Q: What is the target, and where does the binder sit on it?

A: It is an antibiotic biosynthesis monooxygenase from Lentisphaerota. The site spans a helical surface, neighbouring strands and a connecting loop.

Q: Here is the target's sequence: MIYVLATSELNEGCKEKFLEIVKANVPKVLAEEGCIMYTPTVDFPSGLSAQKEVRANSVTFIEGWESMDHLMKHLQSAHMAEFRKNVNGMRKSSTMNVVTPA

And here is the starting design, a three-helix minibinder of 91 residues: QSKKTDIIVIKIFYLLELLMLGNFPDDITEDAVKELAKKYQKEFEKENGGKKVTYKNYEKAEKKLKKEEKKIKKEVKKEVKKLKKKLKKKQ

Here is the predicted structure of the unmutated complex.
Amino acid sequence: MIYVLATSELNEGCKEKFLEIVKANVPKVLAEEGCIMYTPTVDFPSGLSAQKEVRANSVTFIEGWESMDHLMKHLQSAHMAEFRKNVNGMRKSSTMNVVTPA
Amino acid sequence: QSKKTDIIVIKIFYLLELLMLGNFPDDITEDAVKELAKKYQKEFEKENGGKKVTYKNYEKAEKKLKKEEKKIKKEVKKEVKKLKKKLKKKQ
């Protein structure tokens, strides 16, 4: 079992449309073999000082996969290829952490 | 796992990493990355009795070629650029 924390920084003005496209894709991802969780999120304005910034143009995907092999298959799926095409030009940069229960 | 197979596996996983990040400058770059990932997966299967590449293959390859990984990724970047030029000529 692995979890992925992937954050995309979006170009100005793209967040609403990006999230619309993401939300339409979520049911297809959840239907994949080995998908445990697939949740797009935005920063919550907690007010806690440890949260250094509430990032206005960030979307963080919180994902769970049964294995790295399931994640690999996900990346090559037809709906992910279509998703990438539909959001082309909206993302400025992306980072990720891949983690496992300790 | 041969050194040739180890290099192919590292190339496959680097290309999949690029697909995971999804920050392509254009569709032709993404197409080149997908096409190369498919090509190397087929090459792996041909060299390995039709078996599909797994993450376990990557763990073994990465341990053996950790010092060479940066060079291998550089070669993949060059191959992506070459394939982009070829794909543009078809248009």

What is the evidence for how they interact?

A: Every structure and binding outcome here comes from computation, with no experimental measurement behind it. Each trial is compared with the parent, the best design so far.

Q: What happens in the first trial, with binder substitutions L19->G and Y55->A?

A: The modelled interface deteriorates sharply, and the binder has no reliable placement. In the parent, L19 rests against target R84, while Y55 meets target M68 and makes a backbone hydrogen bond with D69. Removing both side chains probably costs packing, and glycine may also loosen the first helix.

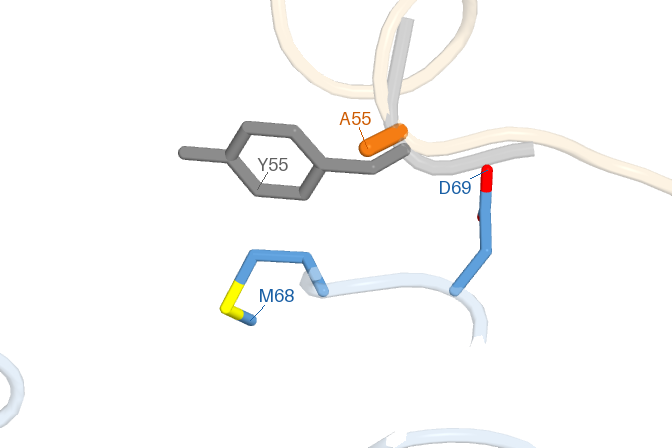
Y55->A laid onto the parent's pose near M68 and D69, with the old side chain gray, the new one orange and target residues blue. These views use one predicted model apiece and draw its polar contacts as dashes; only those that persist from model to model count as bonds in the text.

Q: How about L16->F with Y55->F?

A: This pair makes the modelled interface deteriorate greatly. F16 still meets target M72 and Q76, and F55 keeps the tyrosine's contacts, but binder D27 loses its hydrogen bond to target N88. The contacts hardly explain so large an effect.

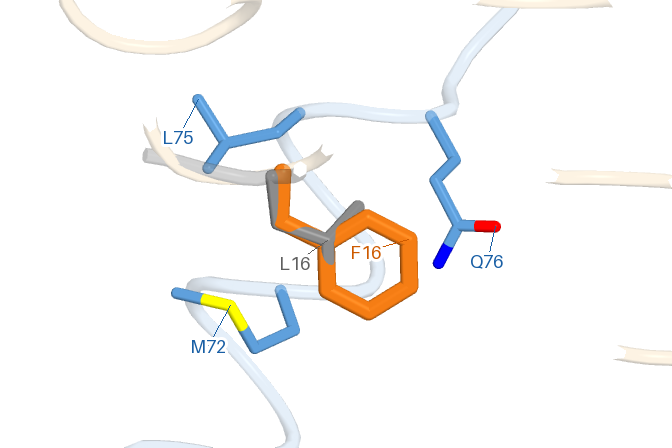
L16->F beside target M72, L75 and Q76.

Q: And F13->D with L19->D?

A: The modelled interface deteriorates severely, leaving no dependable pose. The parent's F13 lies against target M72, and L19 against R84. Aspartate might seem a partner for arginine, but it is short and costly to bury, so it probably cannot replace this nonpolar packing.

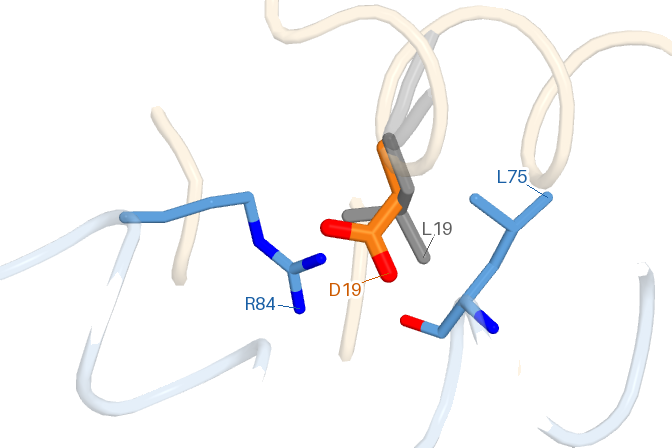
L19->D laid onto the parent's pose near target L75 and R84.

Q: What do F13->L and V53->L do?

A: The modelled interface deteriorates. L13 still packs against target M72, position 53 loses its faint contact with that methionine, and binder Y55 now reaches it. Leucine may cover M72 less well than an aromatic ring, though either substitution could be responsible.

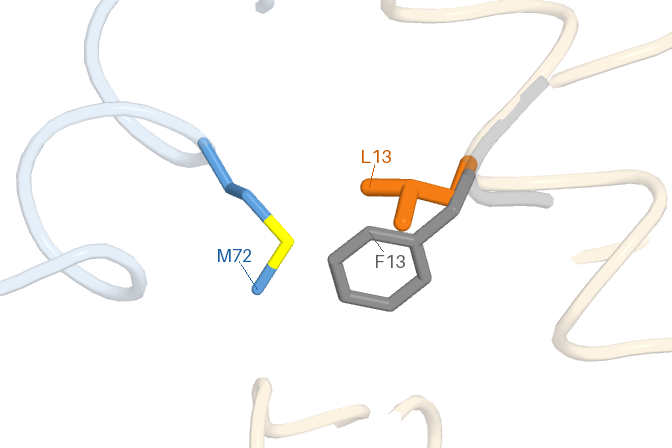
F13->L next to target M72.

Q: What comes of V53->K and Y55->K?

A: A large deterioration of the modelled interface, with no trustworthy pose. In the parent, V53 grazes target M72 and Y55 leans on M68. Two charged lysines probably suit this methionine patch poorly, even with the target's acidic D69 nearby.

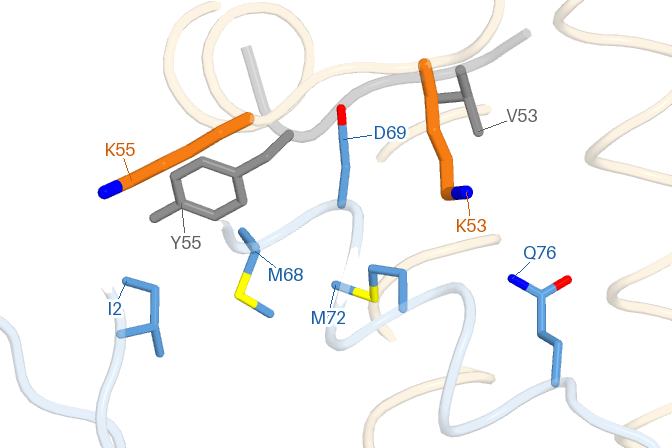
Y55->K and V53->K near target M68, D69 and M72.

Q: How does F13->I fare with T54->N?

A: The modelled interface deteriorates markedly. I13 keeps contact with target M72 and N54 brushes D69 and M72, but the binder shifts. Its L16 leaves M72, and its G22 and N23 lose hydrogen bonds to target R91 and S94. New contacts, from binder M20 to R91 and Y55 to M72, apparently do not compensate.

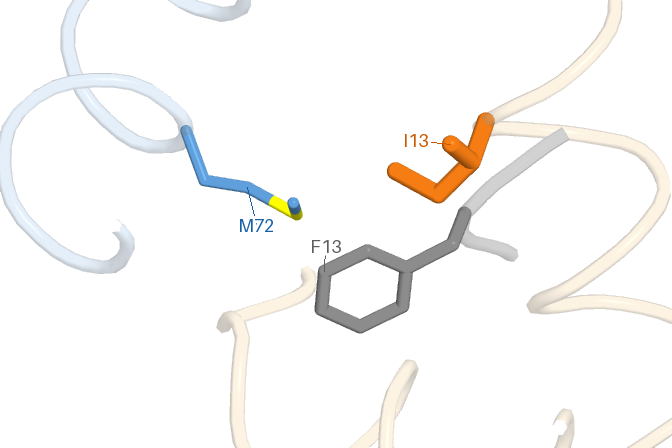
F13->I beside target M72.

Q: What about D26->A and T54->S?

A: With these, the modelled interface deteriorates. S54 skims target D69 as threonine does, while A26 gives up a light touch on target N88. Binder N23 and D27 lose hydrogen bonds to S94 and N88, so D26 may help shape its loop, although the trial does not isolate it.

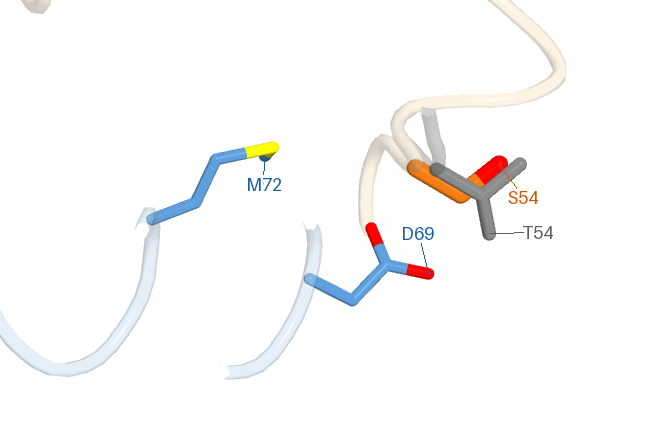
T54->S near target D69 and M72.

Q: And L21->A together with D26->T?

A: The modelled interface deteriorates here too. L21 packs against target S94 and M96, with a backbone hydrogen bond to S94, whereas alanine only grazes R91 and S94. Binder N23 also loses its hold on that strand. T26 stays marginal at target N88, so lost strand contact is a plausible cause.

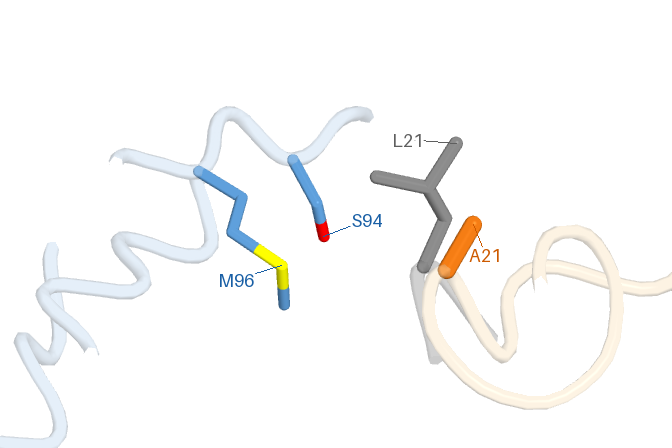
L21->A beside target S94 and M96.

Q: What follows from G22->Y and Q41->S?

A: The modelled interface deteriorates steeply. The backbone hydrogen bond from G22 to target R91 disappears, as does the bond from Q41 to target Q76, and binder L21 and N23 lose strand contacts. Glycine may allow a turn that tyrosine resists, and serine is probably too short to bond with Q76.

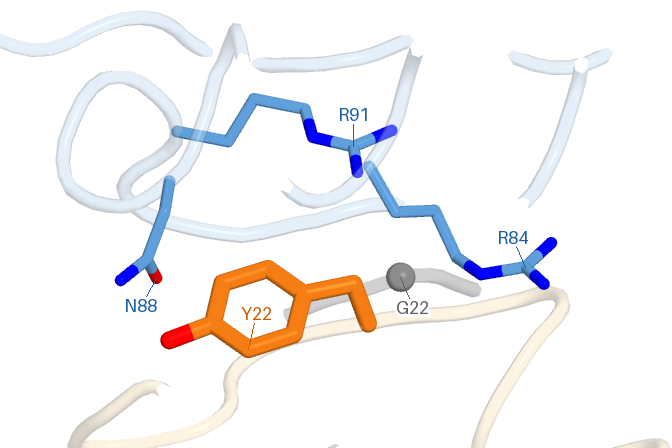
G22->Y near target R84, N88 and R91.

Q: Suppose the substitutions are Q41->L and E69->L?

A: Then the modelled interface deteriorates. Leucine's side chain cannot hydrogen-bond to target Q76, and binder D27 loses its bond to target N88. Binder position 69 has no lasting target contact either way, which makes Q41->L the likelier cause without proving it.

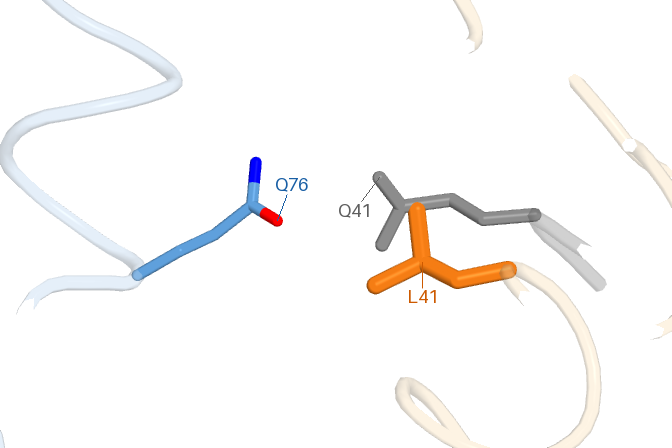
Q41->L next to target Q76.

Q: What happens with E30->Q and K90->A?

A: The modelled interface improves greatly, and both substitutions pass into the new parent. Q30 replaces a salt bridge to target R84 with a hydrogen bond and still packs against it. Binder L19 gains a backbone hydrogen bond to R84, while binder D27 and K34 settle against target K85 and A81, respectively.

A neutral amide may sit more comfortably than another charge beside the binder's acidic D27 and D31. Position 90 stays off the target, but its share cannot be separated.

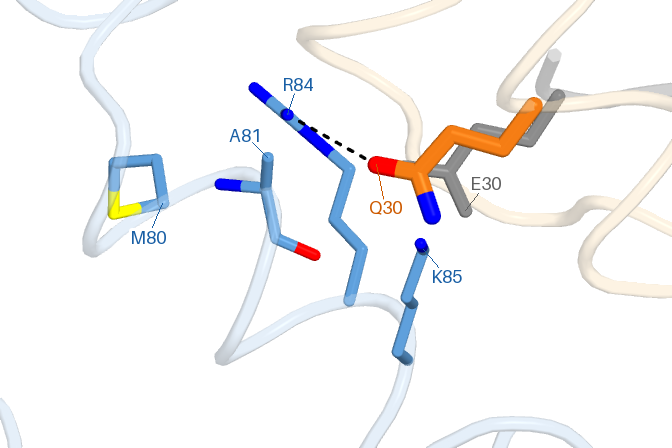
E30->Q among target M80, A81, R84 and K85.

Q: How do L65->N and K73->R compare with that parent?

A: The modelled interface is essentially unchanged, and the parent stays. Both positions lie in the binder's third helix and have no steady contact with the target before or after.

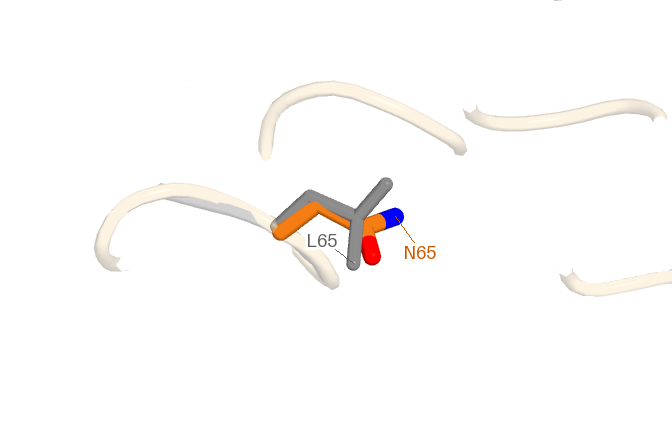
L65->N, with no target residue close enough to draw.

Q: What about F13->W with Y55->L?

A: The modelled interface deteriorates heavily. W13 reaches target M68 as well as M72, but L55 loses the tyrosine's contacts with M68 and D69. Binder N23 and Q30 gain hydrogen bonds to the target backbone at R91 and A81. Losing Y55 may outweigh those gains, or tryptophan may fit awkwardly.

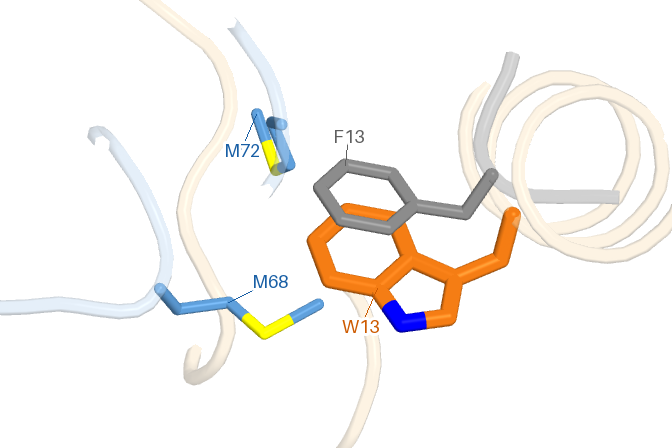
F13->W beside target M68 and M72.

Q: And N23->I with E69->K?

A: The modelled interface improves, and this variant becomes the parent. In the outgoing parent, N23 only skims target R91, K92 and S93; I23 packs against R91 and S93. Its branched hydrocarbon may suit the nonpolar stretch of the arginine side chain. Binder K69 makes no stable contact, though its charge reversal could contribute.

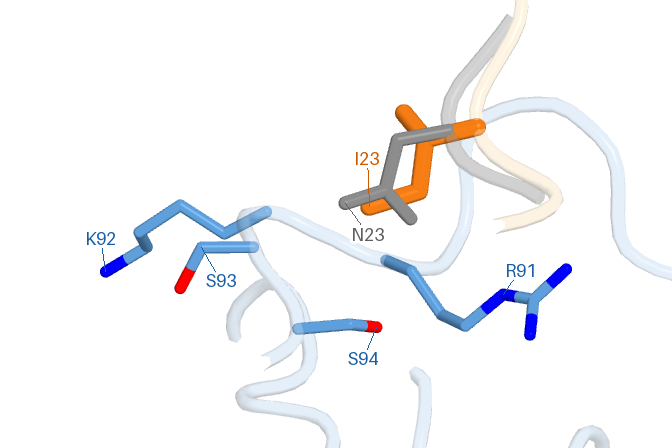
N23->I along target R91, K92, S93 and S94.

Q: What do N57->S and L83->E change?

A: They leave the modelled interface about the same. Neither third-helix position engages the target in either form, and neither substitution is kept.

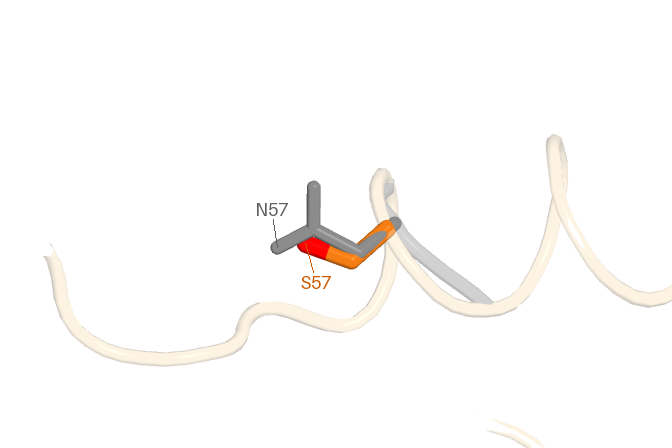
N57->S, with no target residue within drawing range.

Q: What if N57->S comes with K89->A?

A: Again the modelled interface holds level, and the parent stays. Like position 57, binder position 89 lacks a lasting target contact with either side chain.

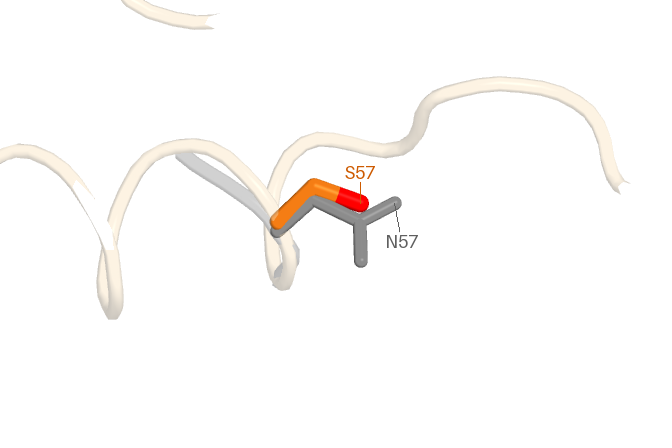
N57->S, with no target residue near enough to show.

Q: How do L21->N and Q41->L turn out?

A: The modelled interface deteriorates. N21 gives up leucine's packing against target M96 and merely brushes R91 and S94, while L41 loses the hydrogen bond to target Q76. Each seems mismatched: a polar group replaces a nonpolar contact, and a hydrocarbon replaces a polar one.

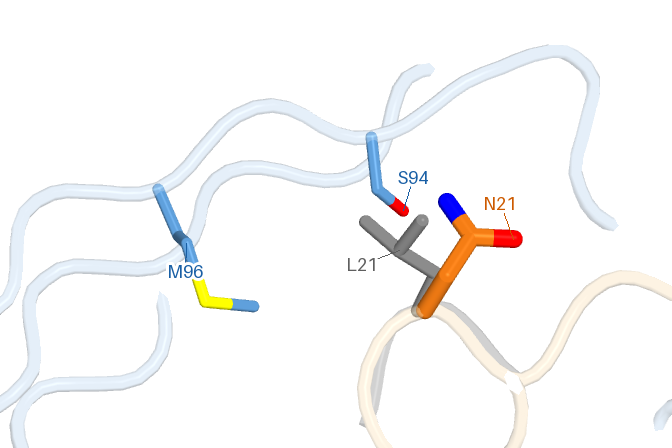
L21->N near target S94 and M96.

Q: What about the reversions I23->N and Q30->E?

A: The modelled interface deteriorates sharply. N23 still lies against target R91 and S93, E30 restores the salt bridge to R84, and binder L21 regains target S94. However, binder L19 loses its backbone bond to R84, M20 its contact with target V4, and D27 its contact with target K85. Since binder K69 and A90 remain, positions 23 and 30 matter as a pair, though their individual shares are unresolved.

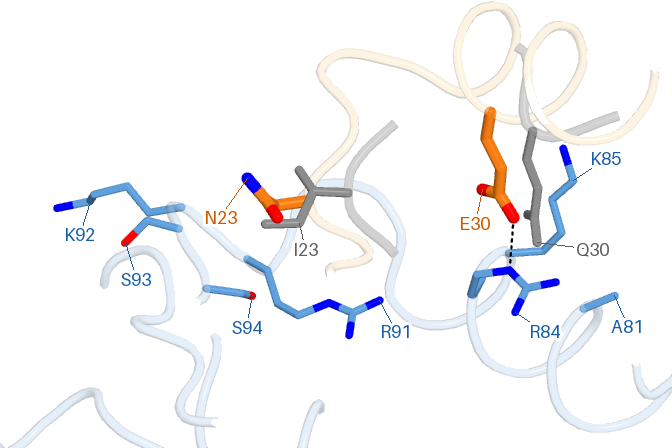
I23->N and Q30->E near target R84, K85, R91 and S93.

Q: And T5->S with K34->L?

A: The modelled interface shows no real change, so the parent stays. Binder position 5 is off the target, and L34 only grazes target A81, where lysine packs. Binder D27 and D31 lose their contacts with target K85, while L19 gains target L75 and L21 gains S94. These shifts may roughly cancel.

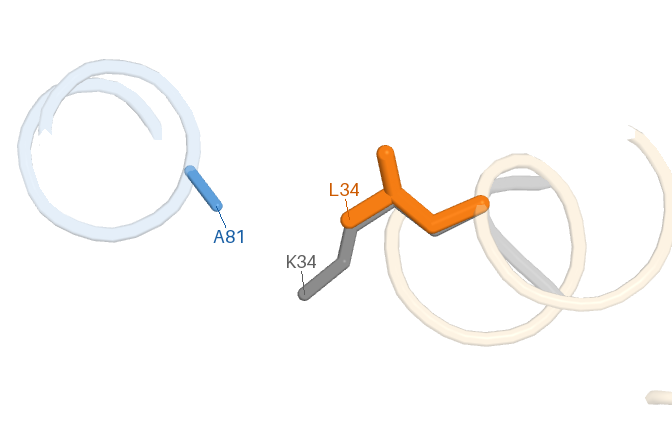
K34->L next to target A81.

Q: Which design is best overall?

A: The one carrying N23->I, E30->Q, E69->K and K90->A. Its modelled interface improves greatly on the starting one and is predicted with confidence.

Its sequence is: QSKKTDIIVIKIFYLLELLMLGIFPDDITQDAVKELAKKYQKEFEKENGGKKVTYKNYEKAEKKLKKEKKKIKKEVKKEVKKLKKKLKKAQ

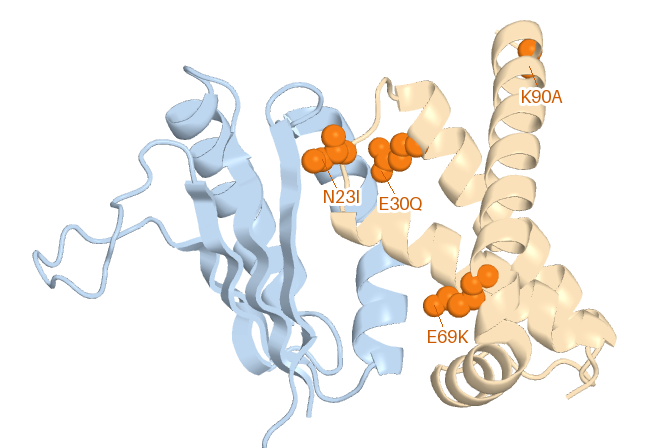
The whole final complex, with the target pale blue, the binder pale orange and side chains that differ from the start as orange spheres.

Q: What does this target want from a binder?

A: The predictions favor a nonpolar core. Binder F13 and L16 cover target M72, Y55 covers M68, L19 lies against R84, M20 meets V4, L71, L75 and M96, and L21 also meets M96. In the following loop, they favor glycine at 22 for its backbone bond to target R91, and isoleucine at 23 against R91 and S93.

Around that core they favor polar partners: binder Q30 for target R84 and Q41 for Q76, with a seemingly more dispensable salt bridge from D31 to K85.

They disfavor charging or shrinking the core side chains, bulk at 22 and losing the amide at 41. Even conservative swaps at 13, 16 and 55 appear only in poorer variants, while several positions away from the target tolerate change. Because substitutions come in pairs, each single-position preference remains an inference.